# Side-chain replacements in a minibinder against a Streptomyces SUKH-3 immunity protein

The target is the SUKH-3 immunity protein of a toxin-antitoxin system from an unclassified Streptomyces, or possibly one domain of that protein.

Target sequence: MNLAEQCATIDQLWASPFPDDHGRSAAGWGGPGYAVAELTRRHGPREEAEDRAEADRAALSALLTQGWGPPYRFSLWSVHTRALEQGAVVPEPWGWLSACAQELHSWCVGERWVALAVAHQGDDQPYQLLAVVTDVAPP

Starting binder, 63 residues: NITSILKSIFMKLYRIYILIQFRLRIRKEKGKSDDDDDEDEKDEKMIKMLRKILLMIIKILRQ

Modelled complex:
């Protein structure tokens, strides 16, 4: 998926109503208050795949910055530690994202948040660039 | 290196922790039966155990 297609996917996610239930759909997956799409997938040695996925995020983030301004970059590591130390439940989609990603680039766009995540969902899984659209404020 | 290995272990256990919390929350929202109460109790015990292990790993990583 090239950068133009990635932007179109994000625009479609942003404009679409969120699913009523958690689950997969034809365009991706989501639940009440959020939707997620895979933009890129990187296979191969983990270090190379991670670097390529991070480069994918950097390229898309630079393009979105032209339209939306610089992203808020935040670490999901602090979400892990707050949730565990306080015993707090992390609201979705942030709970799920904190389990597969370490850092986000995010924007508040109108009444919704858009986030880009480099995700790794398991040792034998590829690195992914994910787009997340949600009406739930980051924690 | 040891830090990278610990972070990998943390993320694997944290993923399980989040998954169990998610399924517990969904089960409570969708309704209950006697079998659901037993599964809820098992999940709650597992969550407490995983939380303790995860906090120990965080403590080590902060050193």
């Amino acid at each position: 998926m090239n950068l133009a297609e990635q932007c179109a996917t994000i625009d479609q996610l942003w404009a679409s109503p969120f699913p009523d239930d958690h689950g997969r759909s034809a365009a991706g997956w989501g639940g009440p208050g959020y939707a997620v799409a895979e933009l890129t997938r990187r296979h191969g040695p983990r270090e190379e795949a991670e670097d390529r996925a991070e480069a994918d995020r950097a390229a898309l983030s630079a393009l979105l910055t032209q339209g939306w301004g610089p992203p808020y970059r935040f670490s999901l590591w602090s979400v892990h530690t707050r949730a565990l130390e306080q015993g707090a439940v992390v609201p979705e989609p942030w709970g799920w994202l904190s389990a597969c990603a370490q850092e986000l680039h995010s924007w508040c766009v109108g009444e919704r948040w858009v986030a880009l995540a480099v995700a790794h969902q398991g040792d034998d899984q590829p690195y992914q660039l994910l787009a997340v659209v949600t009406d739930v404020a980051p924690p | 290196n040891i830090t990278s290995i610990l972070k990998s272990i943390f993320m694997k256990l944290y993923r399980i922790y989040i998954l169990i919390q998610f399924r517990l929350r969904i089960r409570k929202e969708k309704g209950k039966s006697d079998d659901d109460d037993d599964e809820d109790e098992k999940d709650e015990k597992m969550i407490k155990m995983l939380r303790k292990i995860l906090l120990m790993i965080i403590k080590i990583l902060r050193q």

The site centres on the target's helical residues Trp77, His80, Leu84, Ser98 and Ala99, bordered by loops that carry Asp21, His22, Val89, Glu92, Gln102 and Asp123. The binder meets it with two helices. All structures and binding changes described here are computational predictions, not experimental observations. Each mutant is built on the best design so far and compared with it.

## K7Y

The K7Y mutant's affinity is estimated to be higher than that of the starting design. Binder Lys7, in the first helix, has no stable contact with the target. Tyrosine rests against target Trp77 and hydrogen-bonds to Gln102, so the gain probably comes from giving the tryptophan ring a nonpolar partner. K7Y is carried forward.

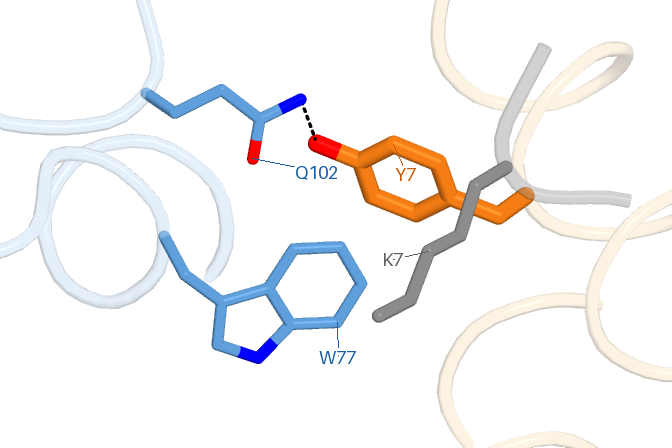
K7Y beside target Trp77 and Gln102, with the old side chain in gray, the new one in orange and target residues in blue. Each close-up shows one of several predicted models, with close polar atoms joined by dashes; the discussion ignores those that don't recur across predictions.

## R25T

In silico, R25T should leave affinity about the same. Binder Arg25, in the first helix, forms a salt bridge with target Glu92, whereas the shorter, neutral threonine only grazes Val89. Binder Ile18 gains contact with target Gly95. The salt bridge appears dispensable, as solvent-exposed ion pairs often are. The mutant is not retained.

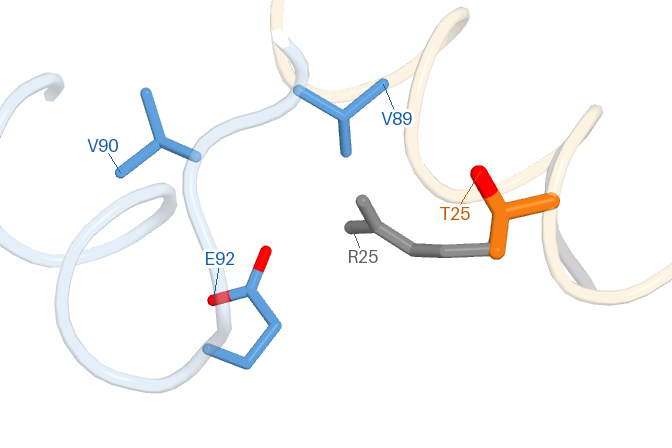
R25T near target Val89, Val90 and Glu92.

## F22H + R25N + R51I

F22H + R25N + R51I is predicted to weaken binding greatly. Beforehand, binder Phe22 lies against target His22 and Glu92, and Arg25 pairs with Glu92. Arg51, in the binder's second helix, touches target Leu84 and Gly87 and hydrogen-bonds to the backbone of Leu84 and Glu85, which isoleucine's side chain cannot do. The mutant has no reliable modelled placement, and the loss cannot be assigned to one replacement. It is set aside.

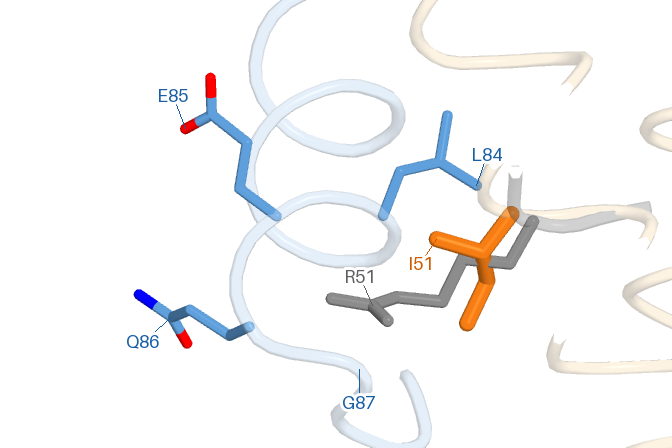
R51I near target Leu84, Glu85, Gln86 and Gly87.

## F10Y

The estimated affinity of F10Y exceeds that of the best design so far. Binder Phe10, in the first helix, sits against target Trp77, His80 and Leu84. Tyrosine preserves this packing and adds a hydrogen bond to His80. The added hydroxyl plausibly helps by finding a polar partner within an otherwise largely nonpolar patch. F10Y joins K7Y.

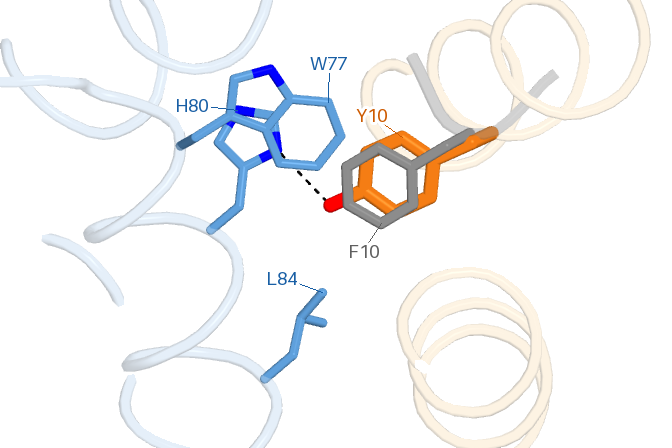
F10Y with target Trp77, His80 and Leu84.

## M56P

In silico, M56P should raise affinity. Neither methionine nor proline at this position in the binder's second helix makes a lasting target contact. Elsewhere, binder Ser8 gains a hydrogen bond to target Asp123, Tyr17 gains one to the Ala83 backbone, and Ile58 meets His80. Binder Tyr14 loses contact with target Leu84, and Arg62 loses its salt bridge to Glu85. Proline tends to bend helices and may shift how the binder sits, but the contacts do not establish a cause. M56P is kept.

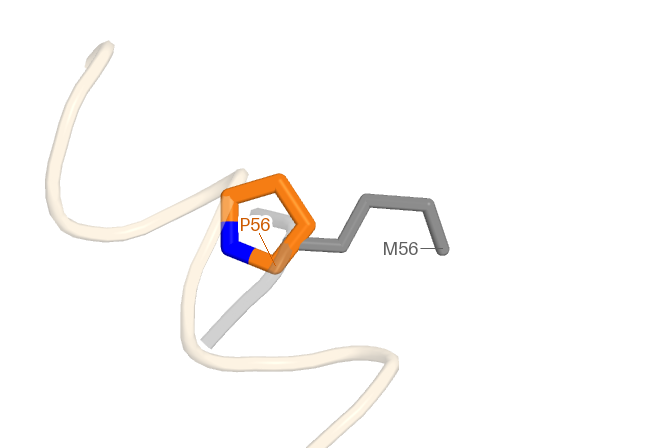
M56P, with no target residue near enough to be drawn.

## Y14E

Y14E is predicted to weaken binding sharply. Binder Tyr14, in the first helix, fits against target His80, Ser98 and Ala99 and hydrogen-bonds to Ser98. With glutamate, the complex cannot be modelled with confidence. Exchanging a broad ring for a charged group probably removes packing and adds a cost for shedding water. Tyr14 stays.

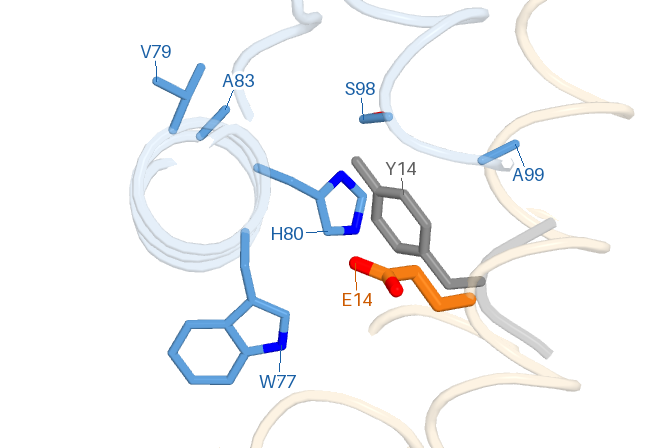
Y14E among target Trp77, Val79, His80, Ala83, Ser98 and Ala99.

## I26Q

The I26Q mutant's affinity is estimated to be close to that of the best design so far. Binder Ile26, late in the first helix, only brushes target His22, while glutamine forms a hydrogen bond with it. At the edge of the site, such a bond may do little more than replace one to water. I26Q is not adopted.

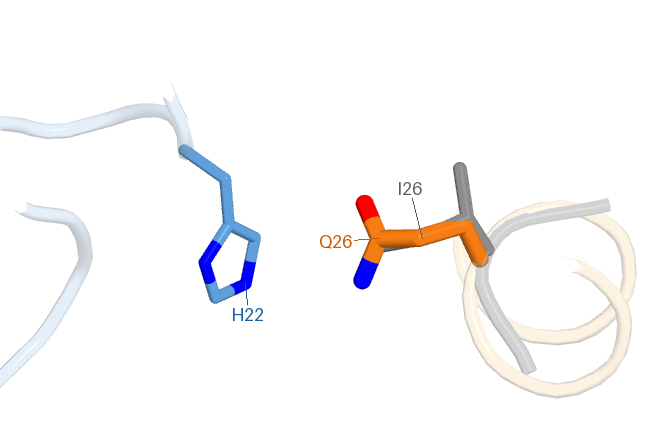
I26Q next to target His22.

## Y14H

In silico, Y14H should lower affinity substantially. Histidine keeps the contact with target His80 and the hydrogen bond to Ser98, but lacks tyrosine's packing against Ser98 and Ala99. Binder Met11 also loses target His80 and Ala99, and the bond from Ser8 to Asp123 disappears. New contacts from binder Ile18, Arg25 and Ile58 do not appear to compensate. The hydrogen bond alone thus seems insufficient without the larger ring, and the mutant is dropped.

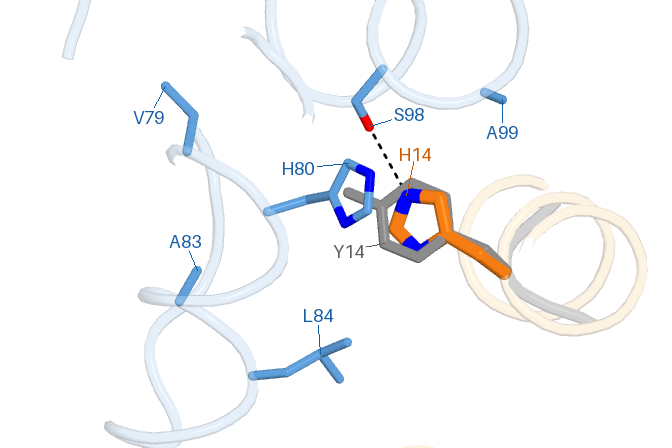
Y14H among target Val79, His80, Ala83, Leu84, Ser98 and Ala99.

## Y14N

Y14N is predicted to reduce binding severely, and no dependable arrangement of the complex emerges. Asparagine can hydrogen-bond but offers little surface to cover target His80, Ser98 and Ala99. Because it is neutral, charge alone is unlikely to explain the losses at binder position 14. Glutamate, histidine and asparagine all lack tyrosine's size and nonpolar area. Tyrosine is retained.

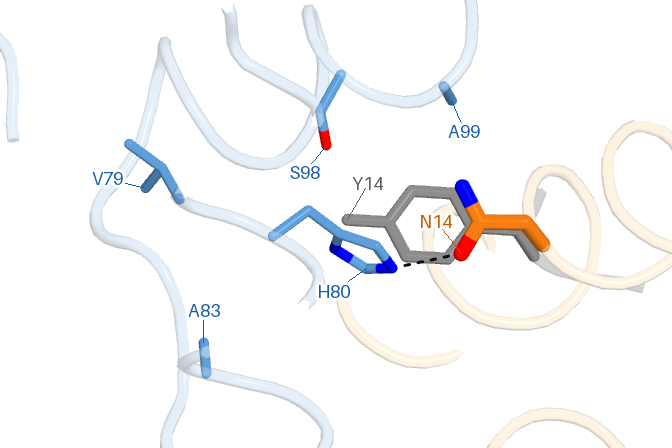
Y14N among target Val79, His80, Ala83, Ser98 and Ala99.

## R51F

The estimated affinity of R51F is below that of the best design so far. Phenylalanine still touches target Leu84 but gives up arginine's contact with Gly87 and its hydrogen bonds to the Leu84 and Glu85 backbone. Binder Ser8 and Tyr17 also lose their hydrogen bonds, and Arg62 trades target Trp77 for a salt bridge with Glu85, while Tyr14 regains Leu84. The exposed carbonyls at the end of this target helix probably suit a positively charged donor better than a nonpolar ring. Arg51 stays.

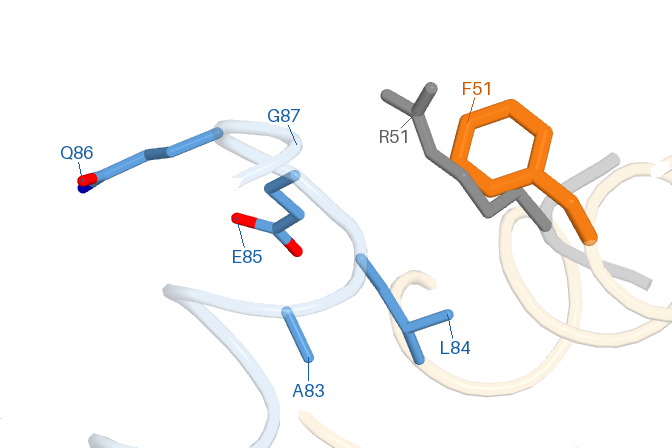
R51F beside target Ala83, Leu84, Glu85, Gln86 and Gly87.

## Y7L

In silico, Y7L should have little effect on affinity. Leucine maintains the packing against target Trp77 without the hydrogen bond to Gln102. Binder Arg25 picks up target Val89 and the Val90 backbone, while Arg62 loses a hydrogen bond to Thr81. That leucine matches tyrosine, which outperforms lysine, suggests that covering Trp77 matters more than bonding to Gln102. The design keeps Tyr7.

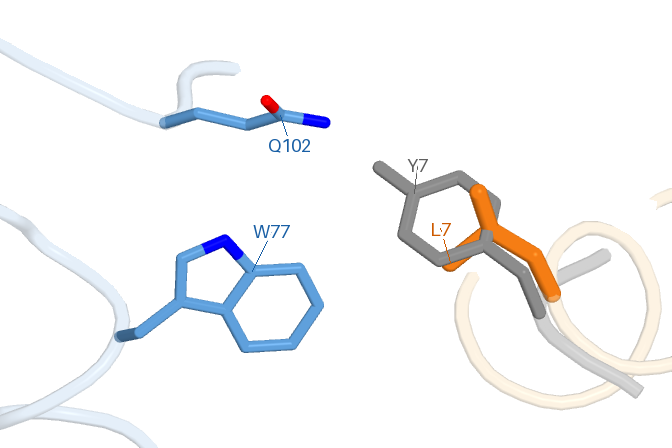
Y7L with target Trp77 and Gln102.

## L55I

L55I is predicted to leave binding essentially unchanged. Both isomers at this position in the binder's second helix lie against target Leu84 and Glu85. Binder Tyr14 and Tyr17 gain packing with target Leu84 and Ala83, respectively, and Arg51 loses Gly87. This surface seems to accept either branching pattern in a nonpolar side chain of this size. Leu55 remains.

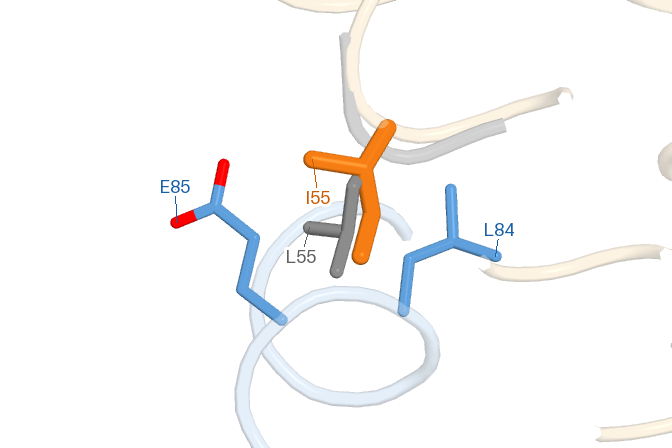
L55I against target Leu84 and Glu85.

## R15I

The R15I mutant's affinity is estimated to be far lower than that of the best design so far. Binder Arg15, in the first helix, touches target Ala99 and hydrogen-bonds to the backbone of Ala99 and His120. Isoleucine preserves only the packing. Binder Ser8 also loses target Asp123 and Arg51 no longer packs against Leu84, although Tyr17 gains packing with Ala83. Arginine's reach and hydrogen-bond donors probably anchor this side of the interface. R15I is not retained.

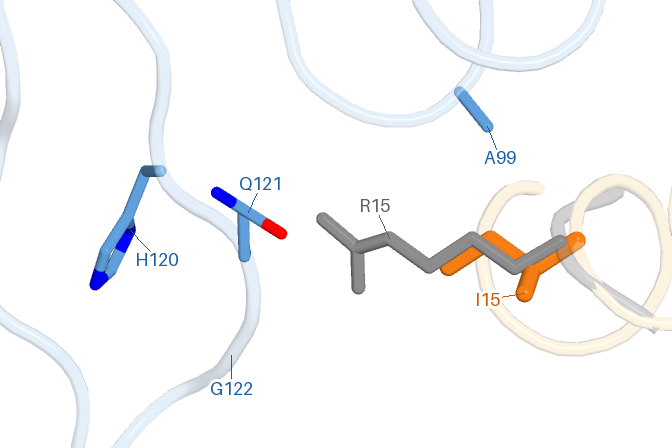
R15I near target Ala99, His120, Gln121 and Gly122.

## L54W

In silico, L54W should cause a large drop in affinity. Binder Leu54, in the second helix, is one of the residues surrounding target Leu84. The tryptophan mutant cannot be placed reliably on the target, so its contacts are unknown. The much larger ring may crowd Leu84 or disturb the packing between the binder's helices. Leu54 is kept.

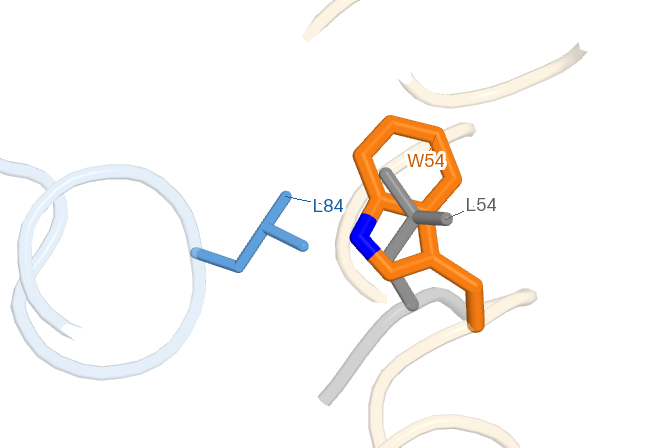
L54W beside target Leu84.

## Y10I + I18N + R62L

Y10I + I18N + R62L is predicted to weaken binding markedly. In the best design so far, binder Tyr10 covers target Trp77, His80 and Leu84 and bonds to His80. Ile18 lies against target Gly95, and Arg62 touches Trp77 and bonds to Thr81. The replacements remove the bonding groups at positions 10 and 62 and make position 18 polar. No trustworthy model of the complex results, and their effects cannot be separated. None is adopted.

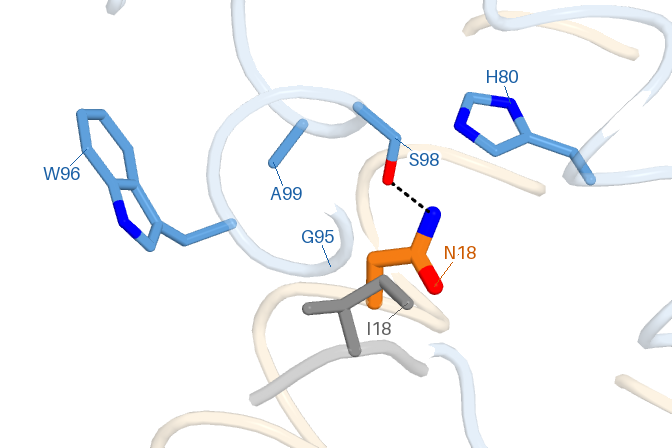
I18N near target His80, Gly95, Trp96, Ser98 and Ala99.

## R25T + D34E + I58L

The estimated affinity of R25T + D34E + I58L is above that of the best design so far. At this stage binder Arg25 only skims target Val89, as does threonine. Neither acidic residue at binder position 34 engages the target steadily, and Leu58 touches the same target residues as Ile58: Trp77, His80 and Leu84.

Elsewhere, binder Gln21 gains contact with target Val89 and a hydrogen bond to the Val90 backbone, and binder Lys30 forms a salt bridge with target Asp21. Binder Arg51 loses its links to Glu85 and Gly87. A better fit of leucine or the added loop contacts could explain the gain. R25T alone made little predicted difference in an earlier design, and the other replacements are not tested singly, so no one of them can be credited. All three are carried forward.

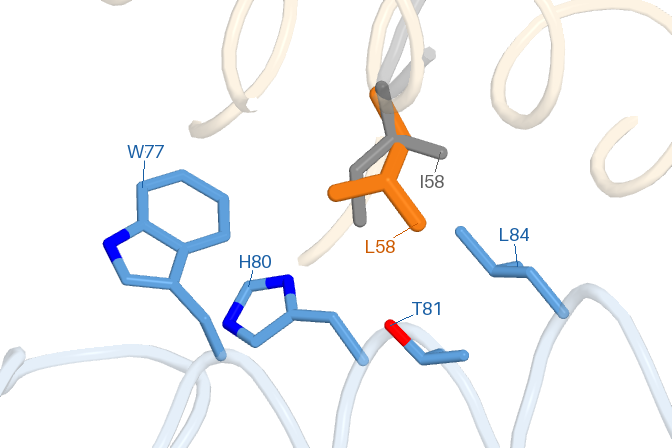
I58L with target Trp77, His80, Thr81 and Leu84.

## Y10F + K30R + L61E

In silico, Y10F + K30R + L61E should lower affinity considerably. Binder Phe10 retains tyrosine's packing but not its hydrogen bond to target His80, and Arg30 preserves the salt bridge to Asp21. Binder Leu61 has no stable target contact here, whereas Glu61 places a charge against Trp77. Binder Ser8 and Gln21 lose their hydrogen bonds, while Ile18 and Ile26 gain packing with target Ala99 and His22. The earlier F10Y result suggests that removing the hydroxyl contributes, and the glutamate may add a penalty, but their shares are unresolved. The mutant is set aside.

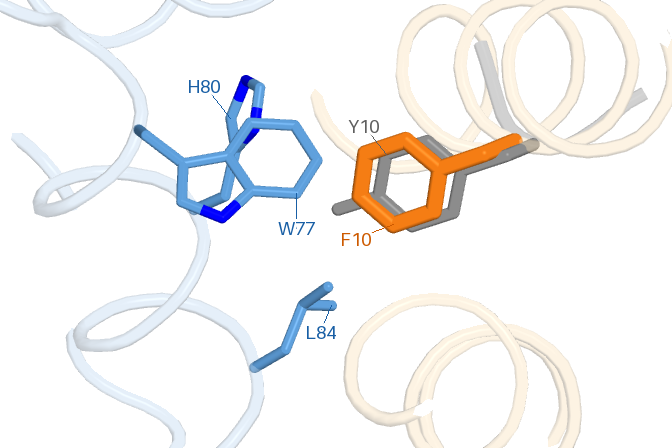
Y10F with target Trp77, His80 and Leu84.

## The best design and what the target favors

The best design overall carries K7Y + F10Y + R25T + D34E + M56P + I58L. Its interface is modelled with confidence, and its predicted binding is far stronger than that of the starting design.

Final sequence: NITSILYSIYMKLYRIYILIQFRLTIRKEKGKSEDDDDEDEKDEKMIKMLRKILLPILKILRQ

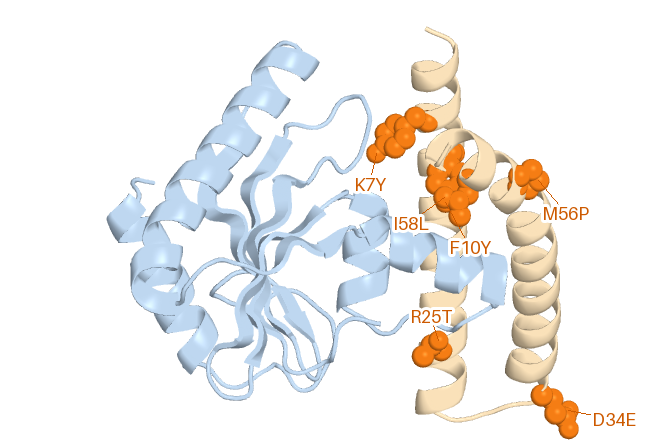
The final complex, with the target in pale blue, the binder in pale orange and side chains that differ from the start as orange spheres.

The predictions favor close nonpolar coverage of target Trp77, His80 and Leu84. On the binder, this means tyrosine or leucine at position 7, tyrosine at 10 for its added bond to His80, and medium-sized aliphatic residues at 54, 55 and 58. Position 14 calls for tyrosine, whose ring spans target His80, Ser98 and Ala99. Arginines at binder positions 15 and 51 flank this core, apparently securing it through hydrogen bonds to the target backbone. Proline at 56 is also favored, although its effect seems indirect and may not transfer to another scaffold.

Binder positions 25 and 26, facing the target's loops, appear tolerant, and losing a salt bridge or adding a hydrogen bond there makes little predicted difference. The predictions argue against smaller polar or charged residues at position 14, nonpolar replacements for Arg15 or Arg51, and a residue as bulky as tryptophan at 54.